An arginine projects from a surface loop of the target, a Nonomuraea protein of peptidase inhibitor family I36, at a site that also includes aspartates, a lysine and several phenylalanines. A helical minibinder of 67 residues was varied against this site. All structures and outcomes here were computed, and none was confirmed by experiment.

Target sequence, possibly one domain of the protein: MFSRVARSLAAPALATLAAMAIATSTATPASAATTAGAAVAADKLALCKPGMFCIFGDTGYRGLFFGSATNVPNVGTATAPFGFNINDHTSSFWNRTGRTMCLFTHTNFRTPLQWQRANSTAIAVGIPPNEFTPNVGKLANDATSSFAACAQT

Starting binder: DRERERRKQREKKRVVREMLSYLRKHGASPSTIAVVAAVKAAADAGEDITDDVIDALNILFFNFKDQ

Backbone model:
Amino acid sequence: MFSRVARSLAAPALATLAAMAIATSTATPASAATTAGAAVAADKLALCKPGMFCIFGDTGYRGLFFGSATNVPNVGTATAPFGFNINDHTSSFWNRTGRTMCLFTHTNFRTPLQWQRANSTAIAVGIPPNEFTPNVGKLANDATSSFAACAQT
Amino acid sequence: DRERERRKQREKKRVVREMLSYLRKHGASPSTIAVVAAVKAAADAGEDITDDVIDALNILFFNFKDQ
């Protein structure tokens, strides 16, 4: 399966995976058509485990990743031990917790953010369980410093 | 916009360096280390780290870490 999807493991090897997703098309069912890009997207989303609230540094669940099963009073420091500093870089999210979650522009759960519902212009504050958006919208984009169950504030 | 892009590139480069350090410290395979080291080398040479690369490194790294 490693065939030409990872033909160059040097510096651009993983970029080749993305390019192979464009160029390499296998004869698989259209809805499950596996291109390198589609397989990477599914594997990326699988990092967001059940019970986590997950944020992504770019739209479309792309880029730097951070997920947490608990409230996070400071996104910047929560990622520091592993160097995944995603403070103020959040552009998309997936709420796999059982709670209604809120994003906040300041640390320690201050100043709730409004976010844009997926495939809509509708604006919301609380993020219901299992809700996701590929684009948090202008009001929330790159503004998140903390997140928590909305009842914590 | 250019400042936002530069900041994201700095964070991506820092993340790649820390991934590499973690993999070496925890005995990842030579092939896994080589992939991440190659990305770091390209970044040090001035190539931007794309989201496609970061996404793939996230998958590689967290799959290693979760084993």
């Amino acid at each position: 399966m490693f065939s030409r999807v990872a033909r160059s493991l040097a510096a651009p090897a993983l970029a080749t995976l993305a390019a192979m997703a464009i160029a390499t098309s296998t004869a698989t069912p259209a809805s499950a058509a596996t291109t390198a890009g589609a397989a990477v997207a599914a594997d990326k989303l699988a990092l967001c485990k059940p019970g986590m609230f997950c944020i992504f540094g770019d739209t479309g669940y792309r880029g730097l990743f951070f997920g947490s099963a608990t409230n996070v009073p400071n996104v910047g420091t929560a990622t520091a031990p592993f160097g995944f500093n995603i403070n103020d870089h959040t552009s998309s999210f997936w709420n796999r917790t059982g709670r209604t979650m809120c994003l906040f522009t300041h640390t320690n759960f201050r100043t709730p953010l409004q976010w844009q519902r997926a495939n809509s212009t509708a604006i919301a504050v609380g993020i219901p369980p299992n809700e996701f958006t590929p684009n948090v919208g202008k009001l929330a984009n790159d503004a998140t410093s903390s997140f928590a169950a909305c009842a914590q504030t | 916009d250019r400042e936002r892009e530069r900041r994201k590139q700095r964070e991506k480069k820092r993340v790649v360096r820390e991934m590499l350090s973690y993999l070496r410290k925890h005995g990842a395979s030579p092939s896994t280390i080589a992939v991440v080291a190659a990305v770091k080398a390209a970044a040090d040479a001035g190539e931007d780290i794309t989201d496609d690369v970061i996404d793939a490194l996230n998958i590689l790294f967290f799959n290693f870490k979760d084993q």

The starting binder, which was the first running best, met the target through its first and third helices. Each mutant was built on the running best and compared with it.

The first mutant had threonine in place of Asp55, histidine in place of Ile59 and alanine in place of Lys65. Asp55 had formed salt bridges with the target's Lys44 and Arg62 and a hydrogen bond to its Gly63 backbone. Ile59 had rested on the target's Val40, Asp43 and Lys44, and Lys65 on its Phe82. Under these replacements, predicted affinity fell sharply, and the mutant was discarded. No reliable pose emerged. Threonine cannot form salt bridges, a plausible cause, though the other replacements may have contributed.

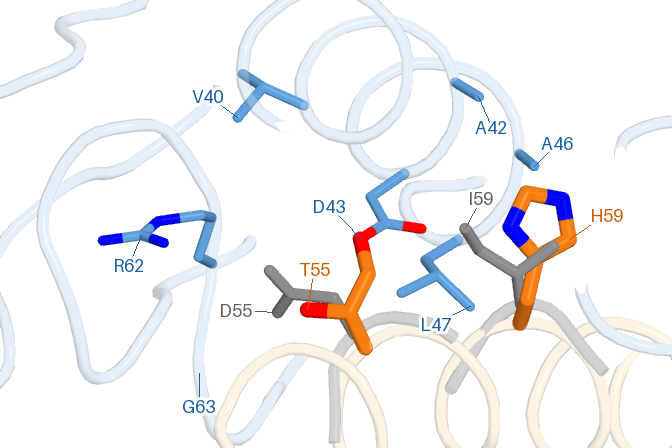
Histidine in place of Ile59 and threonine in place of Asp55 near the target's Asp43, Arg62 and Gly63, with old side chains gray, new ones orange and target residues blue. Dashes in these pictures mark polar contacts in a single prediction; a bond that most other predictions lack is treated as absent in the text.

Next came glutamate in place of Asp51, which had lain against the target's Asp58 and Arg62, and glutamine in place of Ala56, which had no steady contact. This mutant was predicted to bind less avidly than the running best and was dropped. Glu51 kept a negative charge beside the target's Asp58 and lost touch with its Arg62, while Gln56 only grazed its Val40. The longer acid apparently gave up packing without relieving repulsion.

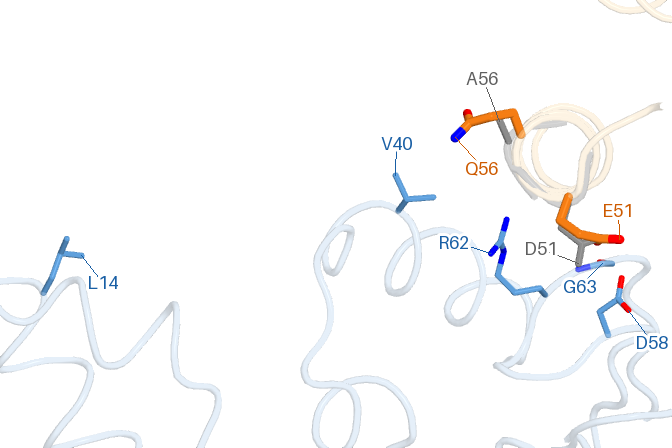
Glutamate in place of Asp51 and glutamine in place of Ala56, with the target's Val40, Asp58 and Arg62.

Another mutant carried leucine in place of Glu18, asparagine in place of Asp51 and aspartate in place of Asn63. Glu18 had brushed the target's Phe82 and Phe84, Asp51 had sat near the like charge of its Asp58, and Asn63 had no lasting contact. Together they boosted predicted binding, and the mutant became the running best. Asn51 hydrogen-bonded to the target's Asp58 and still touched its Arg62, whereas Leu18 only skimmed its Phe82 and Asp63 stayed clear. A neutral amide can donate a hydrogen bond where an acid is repelled, which seemed the likeliest explanation.

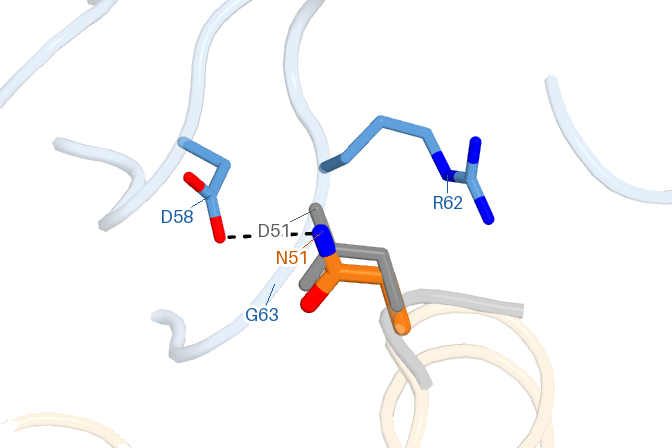
Asparagine in place of Asp51, beside the target's Asp58, Arg62 and Gly63.

Glutamate in place of Asp55 was then paired with phenylalanine in place of Asn58. Asp55 had bridged the target's Lys44 and Arg62, and Asn58 had hydrogen-bonded to the same lysine. With these in place, modelled binding was far weaker than for the running best, and both were rejected. The complex had no dependable pose. Glutamate preserved the charge, so its extra length may have spoiled the geometry, or the bulky ring may have displaced a needed polar contact.

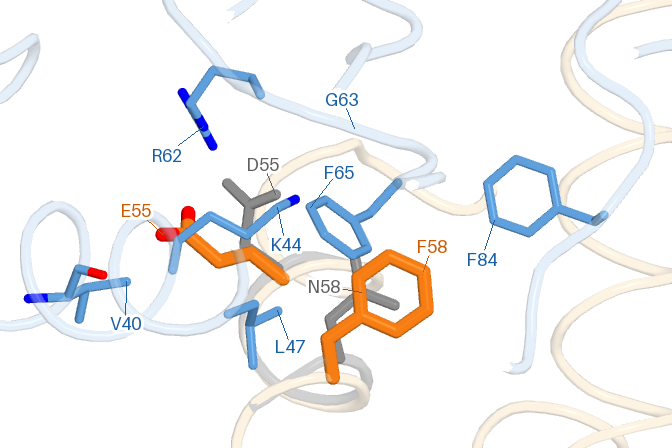
Glutamate in place of Asp55 and phenylalanine in place of Asn58, overlaid on the earlier pose near the target's Lys44, Arg62 and Phe65.

The following mutant had aspartate in place of Asn51, glutamine in place of Phe62 and asparagine in place of Asp63. Asn51 had bonded to the target's Asp58, Phe62 had nestled against its Leu47, Phe65 and Phe82, and Asp63 had no steady partner. The mutant was expected to bind less strongly and was set aside. Asp51 again faced a like charge, Gln62 reached only the target's Leu47, and the binder's Asn58 and Ile59 left its Lys44. Renewed repulsion and lost aromatic packing could each have cost something.

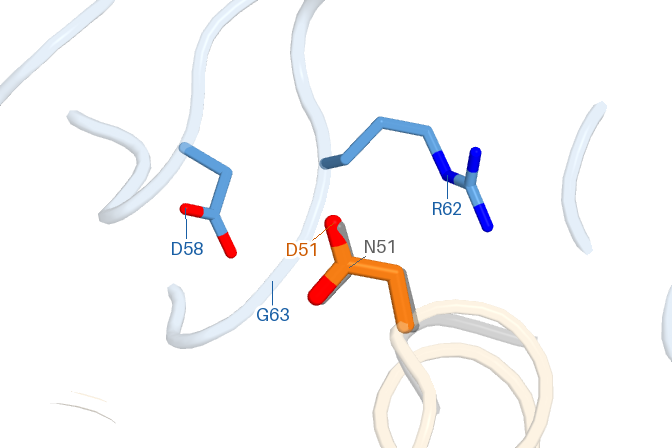
Aspartate in place of Asn51 near the target's Asp58 and Arg62, with the old binder overlaid on the new pose.

In the first helix, isoleucine in place of Met19 came with tryptophan in place of Tyr22. Met19 had grazed the target's Phe82, and Tyr22 had leaned on it. Compared with the running best, the pair produced looser predicted binding and was not kept. Neither new residue held a steady contact, suggesting that hydrophobic side chains were of little use here unless their shapes let them reach the target.

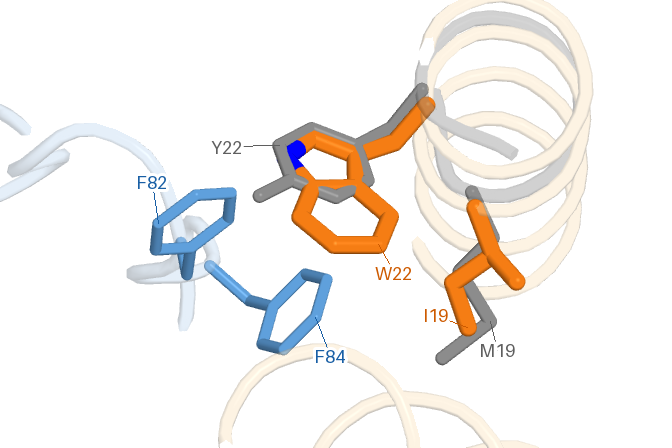
Tryptophan in place of Tyr22 and isoleucine in place of Met19 near the target's Phe82 and Phe84, with the old binder overlaid on the new pose.

Glutamine in place of Glu11, phenylalanine in place of Tyr22 and proline in place of Asp52 were tried together. The old residues had, respectively, hydrogen-bonded to the target's His89, touched its Phe82 and formed a salt bridge with its Arg62. Under these replacements, computed affinity went down, and the running best stood. Gln11 bonded to the target's His89 and Asn85 backbone, and Phe22 moved to its Pro81. However, Pro52 hardly reached the target's Arg62, and Asn51 lost its hold on the target's Asp58. Proline has neither a charge nor a backbone hydrogen to donate, so it may have unsettled this stretch of helix.

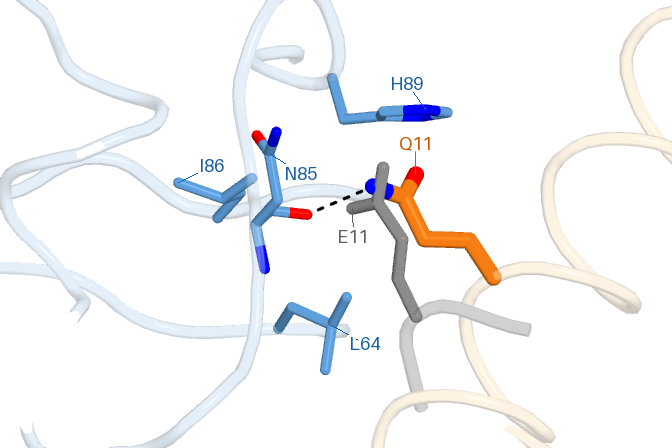
Glutamine in place of Glu11, with the target's Leu64, Asn85 and His89.

Leucine in place of Glu11 was combined with glutamine in place of Asp55. Glu11 had bonded to the target's His89, and Asp55 to its Lys44, Arg62 and Gly63. This mutant was predicted to bind far less avidly and was abandoned. It could not be placed on the target with confidence, perhaps because both helices had lost an acidic anchor at once.

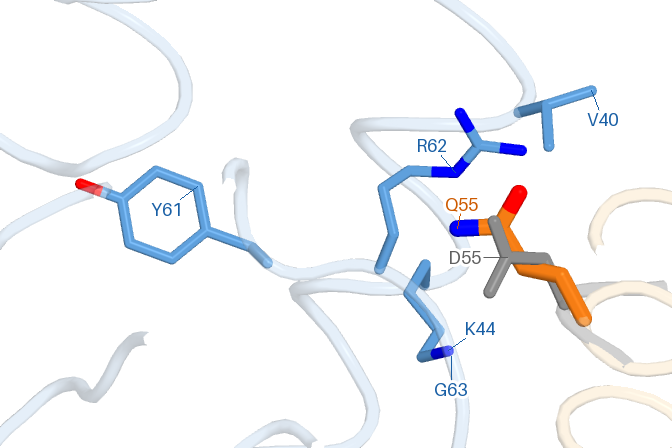
Glutamine in place of Asp55, overlaid on the earlier pose near the target's Lys44, Arg62 and Gly63.

Then came lysine in place of Leu18, which had skimmed the target's Phe82, and asparagine in place of Phe61, which had packed against that ring. Their effect was to reduce modelled binding greatly, so neither was retained. No trustworthy pose was found. Polar side chains presumably made poor partners for an aromatic surface.

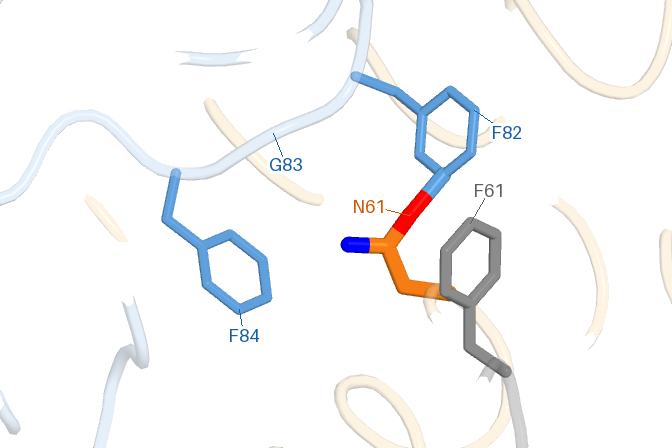
Asparagine in place of Phe61, with the target's Phe82, Gly83 and Phe84.

A further mutant had glutamine in place of Asp1, which had no steady contact, and phenylalanine in place of Leu18, which had only just reached the target's Phe82. With these in place, predicted binding was much stronger, and this became the running best. Gln1 remained free, but Phe18 lay across the target's Pro81, Phe82 and Gly83. The binder's Lys8 also gained contact with the target's His89, and Glu11 a bond to its Asn85 backbone, although some packing on its Leu64 and Lys44 disappeared. The broad, flat ring probably covered a loop that leucine could scarcely touch.

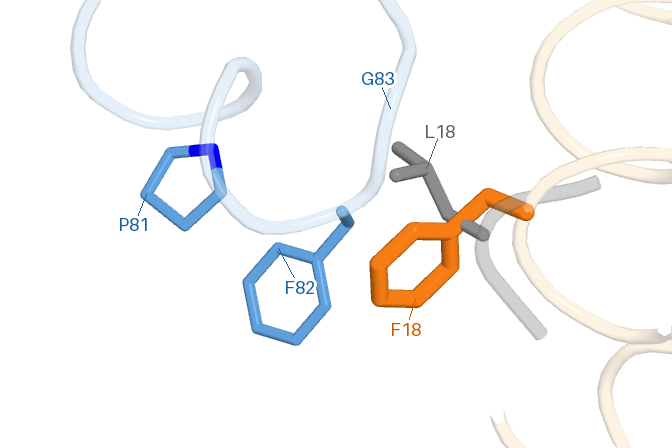
Phenylalanine in place of Leu18, against the target's Pro81, Phe82 and Gly83.

Histidine in place of Glu11, phenylalanine in place of Arg14 and tryptophan in place of Phe18 followed. Glu11 had bonded to the target's Asn85 backbone, Arg14 had brushed its Gly83, and Phe18 had covered its Pro81 to Gly83. The mutant was expected to bind much less strongly and was discarded. His11 kept the backbone bond and added one to the target's His89, Phe14 met its Phe84, and Trp18 shifted onto its Phe82 and Phe84. Leaving the target's Pro81 and Gly83 may have mattered, but the contacts did not explain so large a loss.

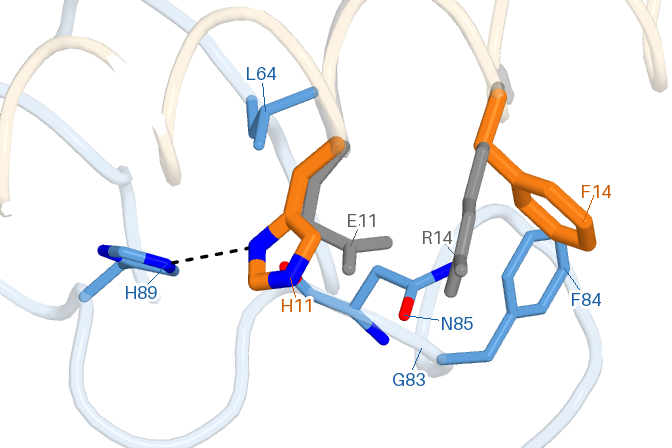
Histidine in place of Glu11 and phenylalanine in place of Arg14, with the target's Phe84, Asn85 and His89.

The next mutant carried glutamine in place of both Arg4 and Arg14, and methionine in place of Phe62. Arg4 had touched the target's Asp142, Arg14 had grazed its Gly83, and Phe62 had rested on its Leu47. Compared with the running best, these produced far looser computed binding and were dropped. The pose became uncertain. Losing a rigid ring or losing positive charge near an acid might have been responsible.

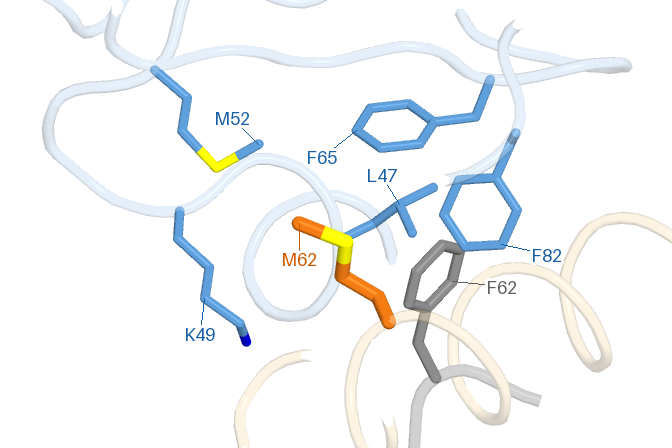
Methionine in place of Phe62, with the target's Leu47, Phe65 and Phe82.

Isoleucine in place of Thr32, which had no lasting contact, accompanied aspartate in place of Asn51, the hydrogen-bond partner of the target's Asp58. Under this pair, predicted affinity dropped steeply, and the running best was unchanged. Ile32 stayed off the target, while Asp51 put acid beside acid again. The binder's Asp55 and Asn58 both lost the target's Lys44, and Asp55 came near its negatively charged Asp43. Repulsion at position 51 may have shifted the third helix.

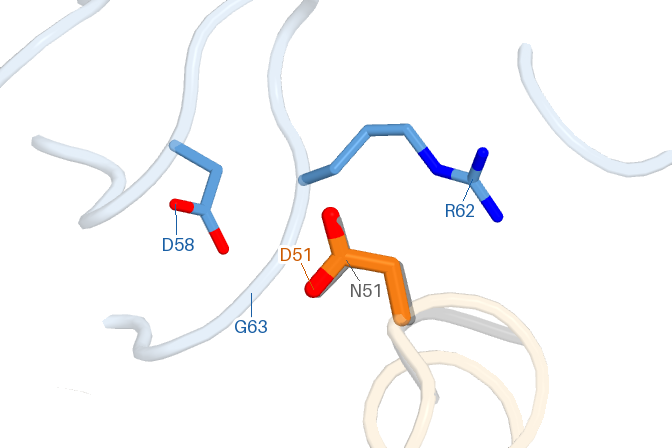
Aspartate in place of Asn51 beside the target's Asp58, Arg62 and Gly63, with the old binder overlaid on the new pose.

In the second helix, arginine in place of Val35 was joined by alanine in place of Val39. Neither valine had steadily touched the target. This mutant was predicted to bind more avidly and became the running best. The new residues made no steady contact either, though the binder's Glu11 now met the target's Leu64 and Glu5 approached the like charge of its Asp142. The contacts offered no clear reason, and an effect on the binder's own fold was only a possibility.

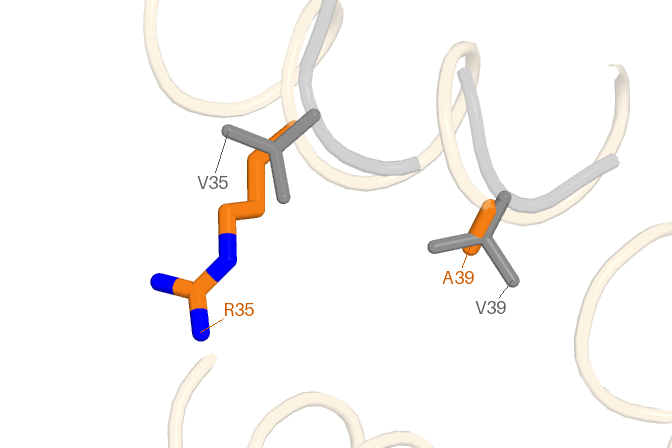
Arginine in place of Val35 and alanine in place of Val39, with no target residue near enough to be drawn.

Arginine in place of Lys8 was tried with aspartate in place of Phe18. Lys8 had formed salt bridges with the target's Asp58 and Asp142, bonded to its Gly57 backbone and touched its His89. Phe18 had covered the target's Pro81 to Gly83. Together the replacements cut modelled binding severely and were rejected. Arg8 kept only the bridge to the target's Asp142, and Asp18 hardly touched its Gly83. Arginine's broader tip may not have fitted where lysine's did, and a small acid was probably a poor substitute for the ring.

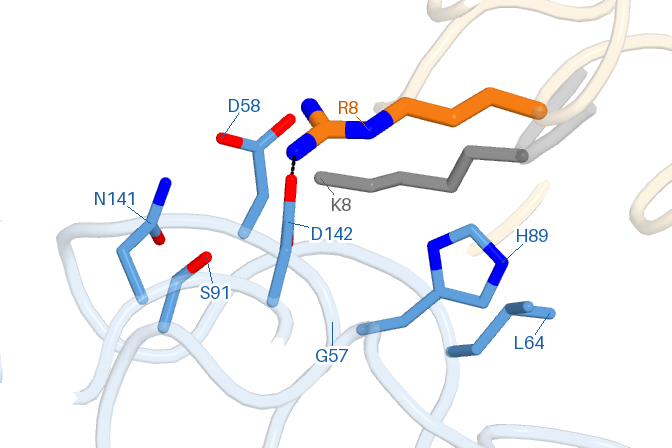
Arginine in place of Lys8, with the target's Gly57, Asp58, His89 and Asp142.

Another mutant had glycine in place of both Glu11 and Asp66. Glu11 had touched the target's Leu64 and bonded to its Asn85 backbone, while Asp66 had brushed its Lys49. With the glycines in place, predicted binding was far weaker, and they were not kept. Gly11 only grazed the target's Leu64 and Phe84, Gly66 had no steady contact, and the binder's Lys8 lost packing on the target's Gly57 and His89. Glycine lacks a side chain and tends to destabilize helices, and either could have hurt.

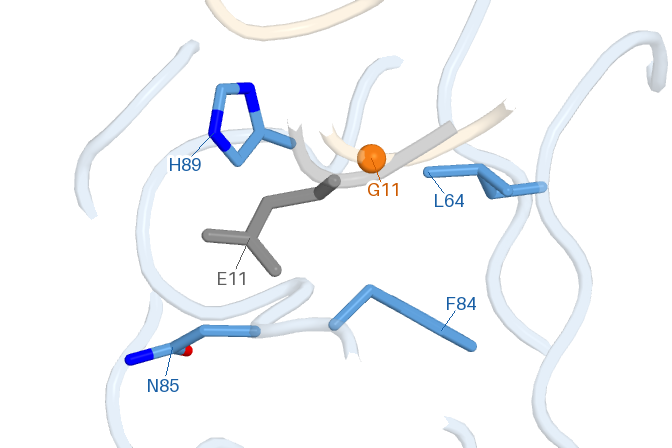
Glycine in place of Glu11, with the target's Leu64, Phe84, Asn85 and His89.

Threonine in place of Glu11, valine in place of Lys12 and glutamine in place of Asp55 were also combined. Glu11 had engaged the target's Leu64 and Asn85, Lys12 its Asp58 and Leu64, and Asp55 its Lys44, Arg62 and Gly63. The mutant was expected to bind much less strongly and was discarded. No credible pose remained, probably because salt bridges had been removed from both helices.

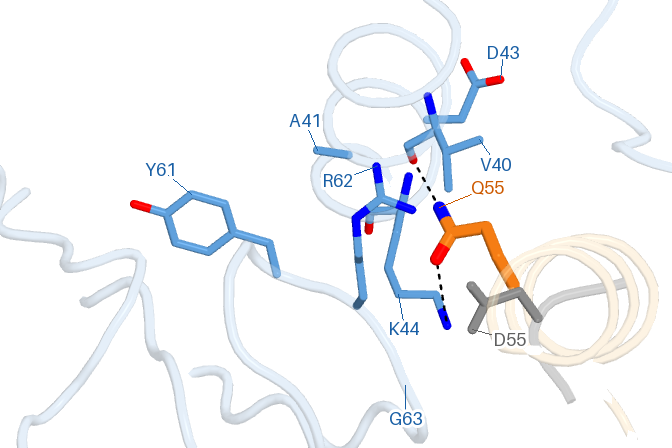
Glutamine in place of Asp55, with the target's Lys44, Arg62 and Gly63.

The best design overall was the mutant that introduced Arg35 and Ala39, which also inherited Gln1, Phe18, Asn51 and Asp63. It had a confidently modelled interface and was predicted to bind far better than the starting binder.

Final binder: QRERERRKQREKKRVVRFMLSYLRKHGASPSTIARVAAAKAAADAGEDITNDVIDALNILFFDFKDQ

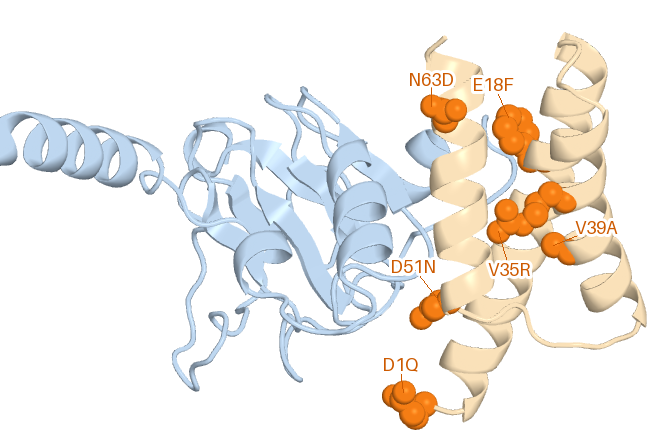
The final complex, with the target pale blue, the binder pale orange and the side chains that differ from the start shown as orange spheres.

Because replacements always came in groups, the preferences at individual positions are inferences. On the binder's third helix, the predictions favor aspartate at 55, engaging the target's Lys44, Arg62 and Gly63 backbone, since every mutant without it lost a reliable pose. They favor a neutral hydrogen-bond donor, asparagine, at 51 beside the target's Asp58. Support comes from the binder's Asp52 on the target's Arg62, Asn58 and Ile59 on its Lys44, and Phe62 on its Leu47 and Phe65.

On the first helix, the predictions favor phenylalanine at 18 over the target's Pro81 to Gly83, lysines at 8 and 12 facing its Asp58, and glutamate at 11 by its Asn85 backbone. They argue against acids at binder position 51, charged residues at 18 and polar substitutes for the binder's Phe61 and Phe62. They also give no support to larger rings for their own sake, or to assuming that a side chain of the same charge will serve as well.